# A minibinder for the Moorella DUF4829 domain-containing protein

The target is a DUF4829 domain-containing protein from Moorella.

Target sequence: MRACKYFSLGLFLGIGLTWGWFALFPSDRVMESALPATAGVQEQAQPFAVIYNFYHALEEGREETCRSLVVPEFQAALAGRPFIQQLQRLRQQDPSLKFVFFLINEQEVDLKAGTAWARGSAEWVSTSKGTFSIRQKIFLLNQQGQWKIQAIEEQG

Starting binder: DLEEIVELVKEILEAIKGGSDEAEDLIERFIKKLDDPSDLNFVLQFIANKAKENGKDSKDDAKEVFYAFKDARKGDDDAVKKLLNAFKKIV

In silico complex, binder last:
């Protein structure tokens, strides 16, 4: 079974996800690519897939999906985050708002601790505001083999 | 399949580097095969990393690929050429 389990290190209960067998890129340094030559984009890169899925859900206004992608402790605070409120207001005022990508500049994965973080920028576009970026550091936690967003720190 | 899509991107870059006429055919296959938005972000991250390795502006190059790909999804006949030009910048 592949679905959500592909995005979780600890859920290798059938087939792991990319970061189960490939999340062992040991580096103190910024890992510029979680993508080795042929198989690197599989389970190894999937700790950060939750970020992409979160922003796509946010773009589409799928609030329950957004909540399901973060840890329970962050769910209550999520709606109060300034960038969430700003994006929600912009989406209401400008239906053309689209998520472009989240590009990672720095990252770290600790499979033994079940933790990861990525520092990068989420790029957005809308007719009214053009292209704009929100710089963020996003902390990830593996809960029972499923990677979820633990915290989002805005960089300003 | 994300692995197949990333291999296709690698083939596109190699074809461009080698001056091969295959690049446009490979780009057409890339457009057809990539339909999952999350897979697109992985590809754009790969592009950004590759541009950075080559001393290029990784963010602008990834953005150019993104918009050219979106034009291709809308059926823009020039999108294959736009994608080709975008890929050429990171080689």
């Amino acid at each position: 079974m592949r679905a959500c389990k592909y995005f979780s290190l600890g859920l290798f209960l059938g087939i792991g996800l990319t970061w189960g067998w490939f999340a062992l890129f040991p580096s103190d340094r910024v890992m510029e690519s979680a993508l080795p030559a042929t198989a690197g984009v599989q389970e190894q890169a999937q700790p950060f897939a939750v970020i992409y899925n979160f922003y796509h859900a946010l773009e589409e206004g799928r609030e329950e999906t957004c909540r399901s992608l973060v840890v329970p402790e962050f769910q209550a605070a999520l709606a109060g985050r300034p960038f969430i409120q700003q994006l929600q207001r912009l989406r209401q005022q400008d239906p053309s708002l689209k998520f472009v990508f989240f590009l990672i500049n720095e990252q770290e994965v600790d499979l033994k601790a079940g933790t990861a973080w990525a520092r990068g920028s989420a790029e957005w576009v809308s007719t009214s505001k053009g292209t704009f970026s929100i710089r963020q550091k996003i902390f990830l936690l593996n809960q029972q083999g499923q990677w979820k967003i633990q915290a989002i720190e805005e960089q300003g | 399949d994300l692995e197949e899509i990333v291999e296709l991107v690698k083939e596109i870059l190699e074809a461009i580097k080698g001056g091969s006429d295959e690049a446009e055919d490979l780009i057409e296959r890339f457009i057809k095969k990539l339909d999952d938005p999350s897979d697109l972000n992985f590809v754009l991250q790969f592009i950004a990393n590759k541009a950075k390795e080559n001393g290029k502006d990784s963010k602008d190059d990834a953005k150019e690929v993104f918009y050219a790909f979106k034009d291709a999804r809308k059926g823009d006949d020039d999108a294959v050429k736009k994608l080709l030009n975008a890929f050429k910048k990171i080689v």

None of these binders has been made or assayed, so all structures and effects on binding are predictions.

## The face toward the target's strands

The first design introduces p.Leu2Tyr, p.Lys10Phe and p.Lys63Asn into the binder. In helix 1, Leu2 has no consistent partner and Lys10 grazes target Thr38. In helix 4, Lys63 lies against target Phe101 and forms a salt bridge with target Glu123. The design ranks far lower than the start and has no reliable binding pose. Short, neutral asparagine probably replaces neither lysine's reach nor its charge, although the helix 1 changes may contribute.

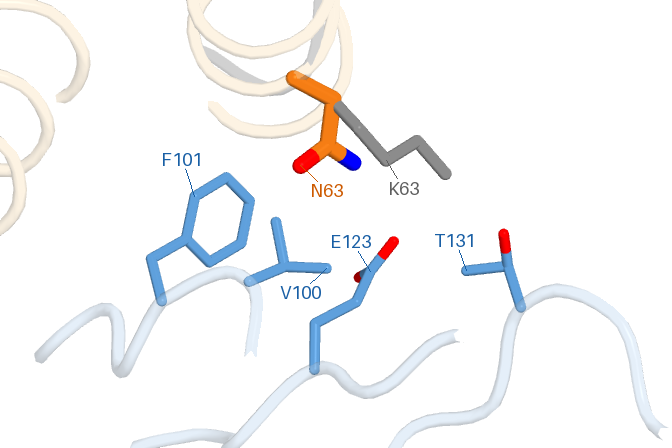
The p.Lys63Asn substitution on the earlier pose, with the old side chain gray, the new one orange, and target Val100, Phe101, Glu123 and Thr131 blue. Here and below, any dashes link polar atoms that lie close in one sampled model; the text counts only contacts that most of the models share.

Again from the start, the next design combines p.Leu44Ile, p.Phe46Leu and p.Phe66Met. Leu44 in helix 3 rests on target Phe101, Phe66 in helix 4 rests on target Val100, and Phe46 makes no lasting contact. The set is predicted to diminish binding greatly, and no dependable complex emerges. Flexible methionine may cover the strand less well than a flat ring, but its effect is not isolated.

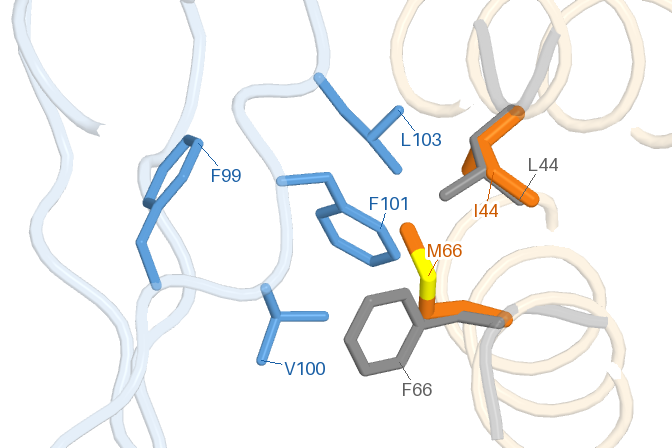
The p.Phe66Met and p.Leu44Ile substitutions on the earlier pose, beside target Val100, Phe101 and Leu103.

## Helix 1 and the central contacts

The substitutions p.Glu3Leu, p.Lys50Tyr and p.Arg73Lys alter the periphery. Glu3 brushes target Thr38 and Gln42, while Lys50 and Arg73 have no regular partners. This design ranks higher and becomes the best design so far. The pose shifts and Leu3 settles against target Thr38, whose methyl group could suit a nonpolar neighbor. Tyr50 and Lys73 make no steady contact, yet indirect contributions remain possible. All three carry forward.

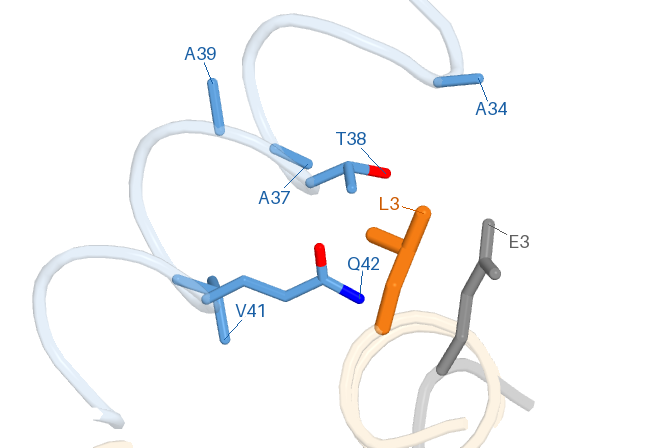
The p.Glu3Leu substitution near target Thr38, Val41 and Gln42.

On this background come p.Glu7Tyr and p.Gln45His. Glu7 has no stable partner, whereas Gln45 lies along target Leu103 and Ile104 and hydrogen-bonds to the latter's backbone. The pair ranks far lower, and the binder cannot be placed with confidence. A backbone hydrogen bond demands a particular distance and angle, which a rigid imidazole may be unable to reproduce. Tyr7 could also be at fault.

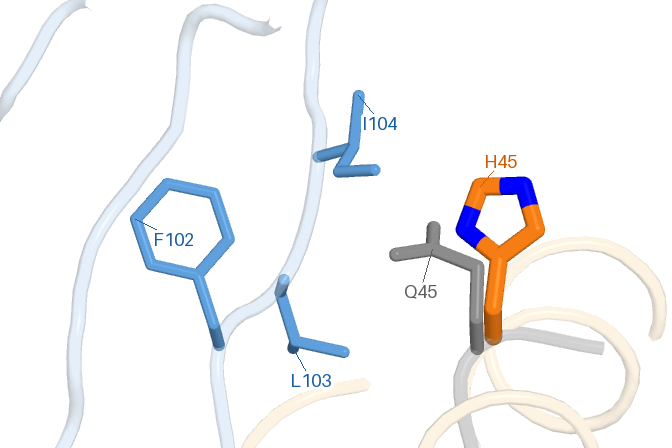
The p.Gln45His substitution on the earlier pose, with target Phe102, Leu103 and Ile104.

Both positions in p.Leu44Trp and p.Ala62Leu touch target Phe101, one from helix 3 and the other from helix 4. Together the substitutions are predicted to diminish binding sharply. No trustworthy pose shows why, but enlarging two side chains around the same ring plausibly leaves it too little room.

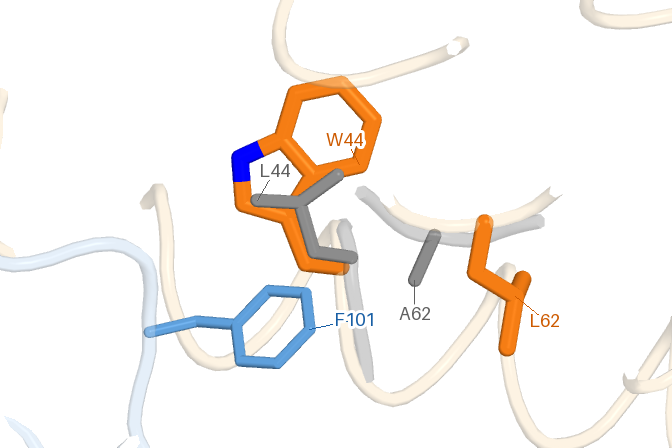
The p.Leu44Trp and p.Ala62Leu substitutions on the earlier pose, around target Phe101.

Another design brings together p.Leu3Glu, p.Glu7Lys and p.Lys63Phe. Beforehand, Leu3 meets target Thr38, Glu7 is unengaged, and Lys63 contacts target Phe101 and pairs with target Glu123. The ranking is essentially unchanged, so the best design so far stays. In a shifted pose, position 3 loses its contact, Phe63 spreads over target Val100, Phe101, Glu123 and Thr131, and binder Leu44 gains target Val100. Broader packing may make up for the lost salt bridge.

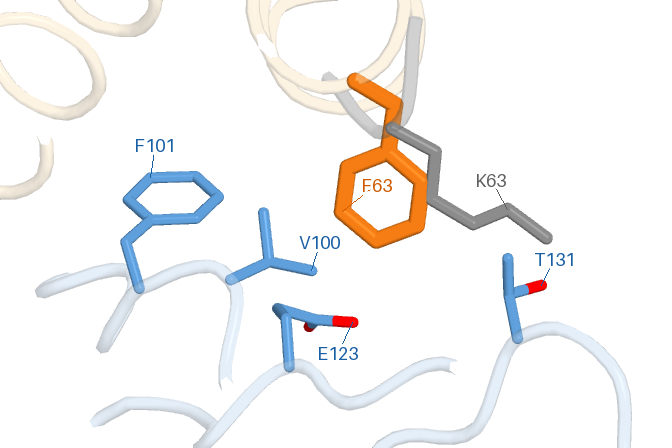
The p.Lys63Phe substitution among target Val100, Phe101, Glu123 and Thr131.

Next, p.Leu44Ile and p.Phe66Met return alongside p.Lys89Phe. Leu44 and Phe66 sit on target Phe101 and Val100 respectively, and Lys89 in helix 5 has no persistent contact. The result ranks far lower, with no convincing pose. Two setbacks now share the changes at 44 and 66, suggesting that at least one of them, or their combination, fits the strand poorly.

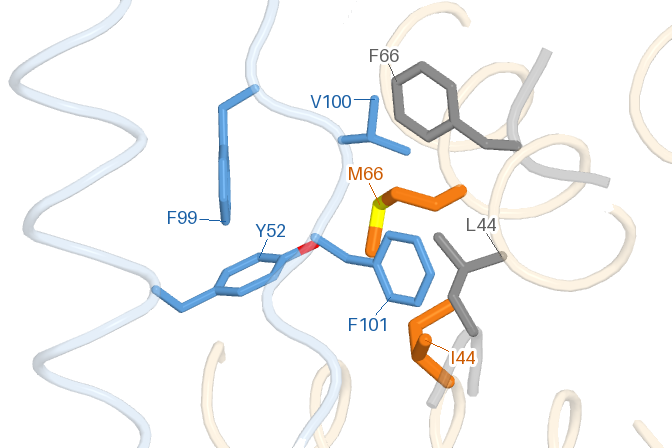
The p.Phe66Met and p.Leu44Ile substitutions with target Tyr52, Val100 and Phe101.

## Along helix 3

The pair p.Asp1Asn and p.Phe42Leu changes the binder's first residue, which has no steady partner, and a ring that lies on target Ala49 and Tyr52. It is predicted to diminish binding. The binder adopts a different pose, in which Leu42 keeps only the tyrosine contact. The smaller side chain may span too little of the target helix to hold the earlier orientation, though Asn1 cannot be excluded as a cause.

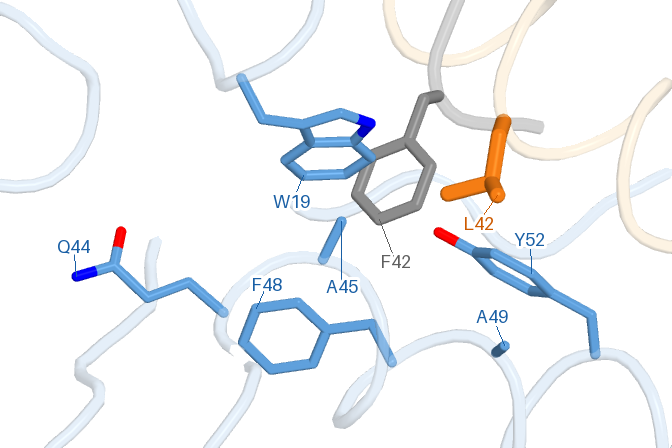
The p.Phe42Leu substitution near target Ala45, Phe48, Ala49 and Tyr52.

With p.Pro37Tyr, p.Gln45Trp and p.Lys59His, every altered position is in the interface. Pro37 touches target His56, Gln45 bonds to the backbone of target Ile104, and Lys59 makes a salt bridge to target Glu123 and a hydrogen bond to target Ser133. This design ranks far lower and lacks a credible pose. Bulky rings and lost polar bonds are both plausible causes, and they cannot be separated here.

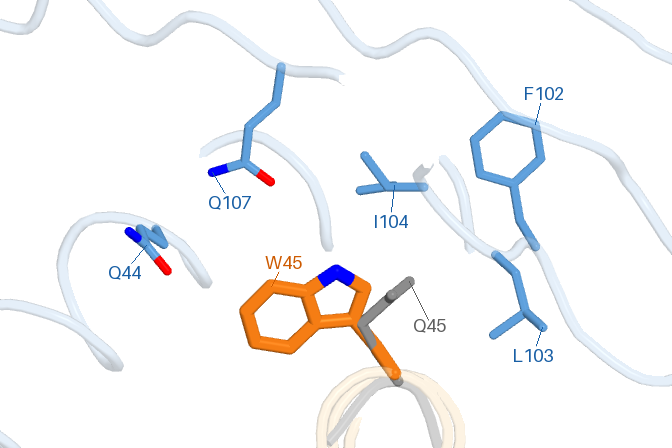
The p.Gln45Trp substitution on the earlier pose, beside target Phe102, Leu103 and Ile104.

The following design pairs p.Leu3Glu with p.Phe46Gln. Leu3 rests on target Thr38, while Phe46 has no consistent contact. The combination is predicted to boost binding, and both substitutions enter the best design so far. As the pose shifts, the restored Glu3 only skims target Thr38 through Val41, and Gln46 finds no regular partner. These contacts do not explain the gain, but they show that leucine at position 3 is dispensable here.

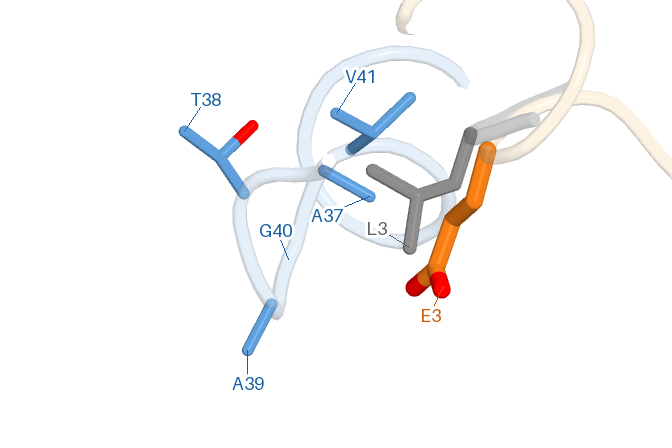
The p.Leu3Glu substitution near target Thr38 to Val41, with the old binder laid onto the new pose.

In the middle of helix 3 lie p.Asn41Gln and p.Ala48Lys. Asn41 contacts target Tyr52 and Phe101 and hydrogen-bonds to the backbone of target Phe102, while Ala48 faces target Leu103. The design ranks far lower, and its placement is uncertain. Glutamine's extra methylene could push the amide out of register, and lysine would bring bulk and charge to a small nonpolar contact. Either might suffice.

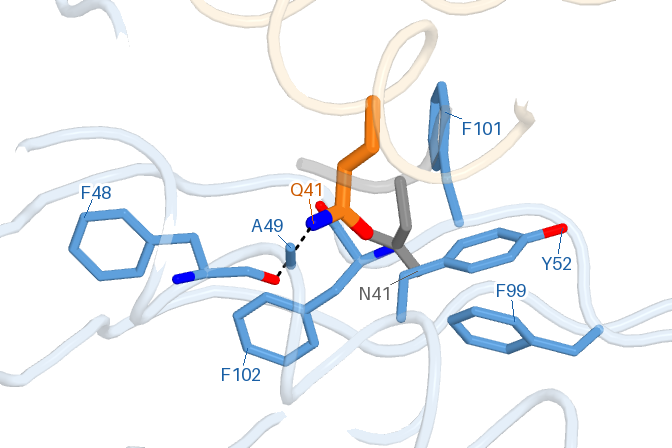
The p.Asn41Gln substitution with target Tyr52, Phe101 and Phe102.

## Around target Phe101 and Glu123

The next set is p.Ser38Ala, p.Glu53Ala and p.Phe66Met. Ser38 meets target Tyr52, Glu53 has no lasting partner, and Phe66 now covers target Val100 and Phe101. These changes are predicted to diminish binding greatly. The shifted pose does add contacts, including Ala38 with target Ala49, binder Leu2 with target Gln42, and a faint one between Ala53 and target Ala34. However, Met66 keeps only target Val100, and binder Lys63 also leaves target Phe101. Peripheral gains apparently cannot repay the uncovering of that ring.

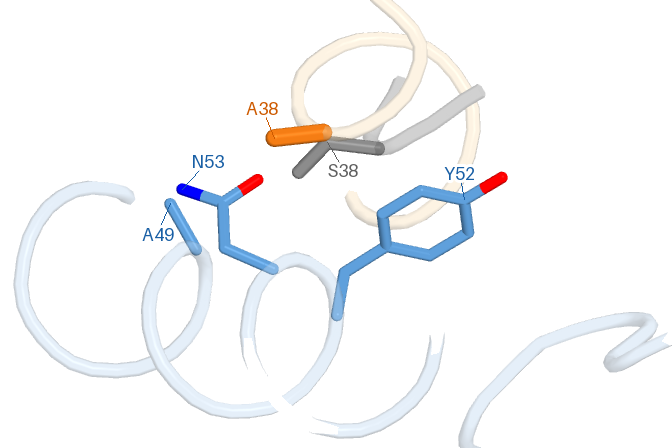
The p.Ser38Ala substitution beside target Ala49, Tyr52 and Asn53.

In p.Glu7Lys and p.Ala62Leu, a residue without a steady partner reverses its charge and an alanine touching target Phe101 grows. The design ranks lower. Leu62 still touches the ring, but the pose moves: binder Gln45 loses target Leu103, while binder Lys59 gains packing against target Glu123. Leucine may act as a wedge, a reading consistent with its earlier appearance, although neither design isolates it.

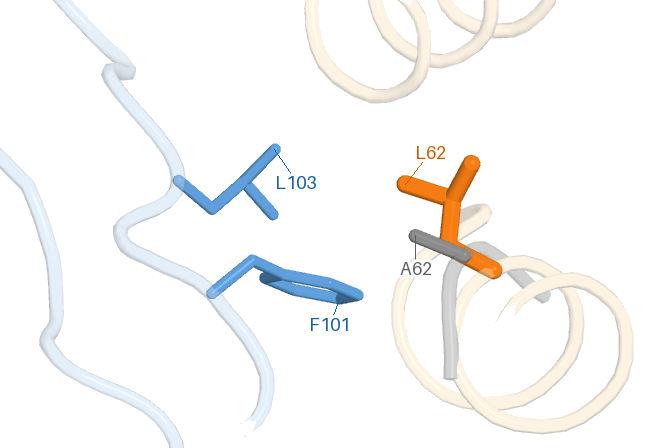
The p.Ala62Leu substitution near target Phe101 and Leu103, with the old binder laid onto the new pose.

A further design carries p.Glu7Ser and p.Tyr67Phe. Glu7 remains unengaged, and Tyr67 lightly touches target Val100 and Val125. It ranks far lower than the best design so far. Ser7 grazes target Thr38 and Phe67 settles on target Val125, but in the shifted pose binder Lys59 loses its salt bridge to target Glu123 and binder Lys63 trades target Phe101 for Thr131. The rearrangement of helix 4 contacts seems to cost more than the new packing returns.

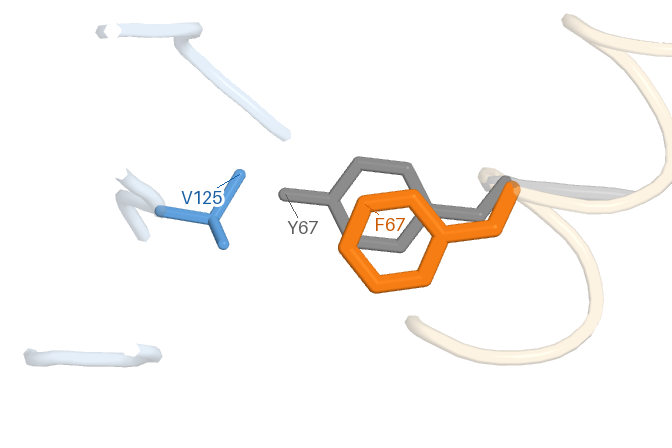
The p.Tyr67Phe substitution beside target Val125, with the old binder laid onto the new pose.

Now p.Glu14Lys accompanies p.Leu44Ile. Glu14 in helix 1 has no regular contact, and Leu44 lies on target Phe101. The pair is predicted to boost binding and is retained in the best design so far. Ile44 stays on the ring, and Lys14 has no steady partner. With a shift in pose, binder Leu2 gains target Gln42 and binder Lys59 leaves target Leu103. Isoleucine's branching may improve the fit, or the charge reversal may act indirectly. Since isoleucine is acceptable here, suspicion for its earlier setbacks falls more on p.Phe66Met.

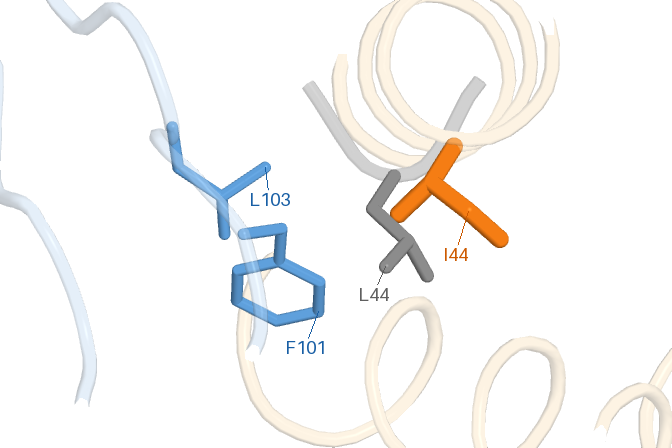
The p.Leu44Ile substitution with target Phe101 and Leu103.

The substitutions p.Pro37Gly and p.Lys63Ile replace the proline on target His56 and the lysine that links target Phe101 and Glu123. This design ranks far lower. Gly37 merely brushes target Tyr52, and Ile63 keeps the ring but loses the glutamate. The pose shifts, adding some contacts elsewhere but parting binder Tyr50 from target Leu35. Glycine may loosen helix 3, and isoleucine offers neither lysine's charge nor phenylalanine's breadth.

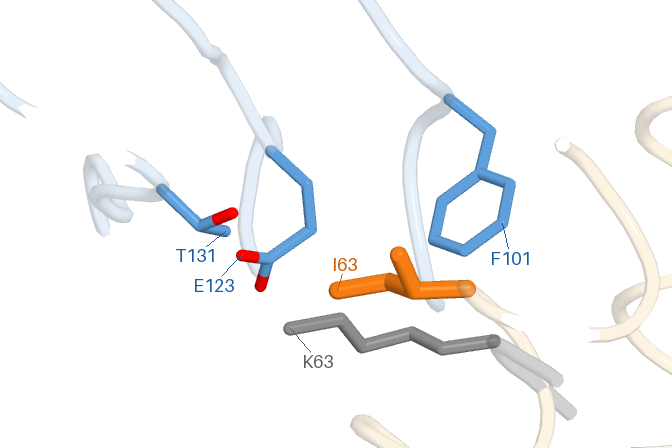
The p.Lys63Ile substitution among target Phe101, Glu123 and Thr131.

## The interface as a whole

The best design overall carries p.Glu14Lys, p.Leu44Ile, p.Phe46Gln, p.Lys50Tyr and p.Arg73Lys. It ranks far higher than the start, and its interface is predicted with confidence.

Final binder: DLEEIVELVKEILKAIKGGSDEAEDLIERFIKKLDDPSDLNFVIQQIANYAKENGKDSKDDAKEVFYAFKDAKKGDDDAVKKLLNAFKKIV

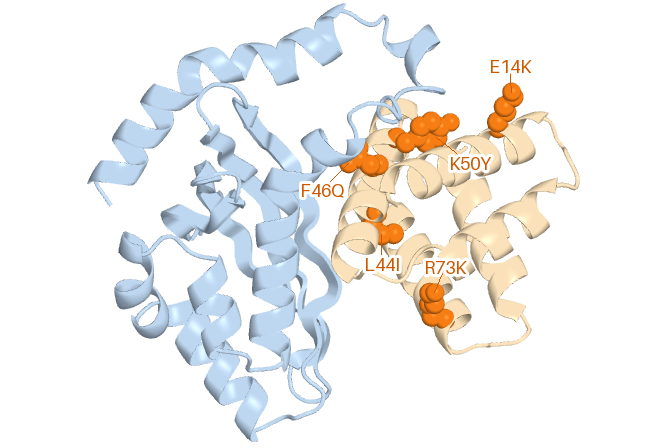
The final complex, with the target pale blue, the binder pale orange and side chains that differ from the start as orange spheres.

The predictions favor a binder that surrounds target Phe101 without crowding it: isoleucine or leucine at 44, a small residue at 62 and an aromatic ring at 66. They also favor binder Asn41 and Gln45, whose amides reach the backbone of target Phe102 and Ile104, and lysines at 59 and 63 opposite target Glu123, although phenylalanine appears tolerable at 63. Binder Pro37, Ser38 and Phe42 cover the target's helical surface. At the rim, binder Gln46 and Tyr50 come to rest on target Pro36 and Leu35, and helix 1 engages the stretch from target Leu35 to Gln42.

Because the substitutions come in groups, each preference is an inference. Taken together, the predictions disfavor methionine at 66, extra bulk at 44 and 62, altered amides at 41 and 45, and peripheral contacts gained at the expense of those with target Phe101 and Glu123.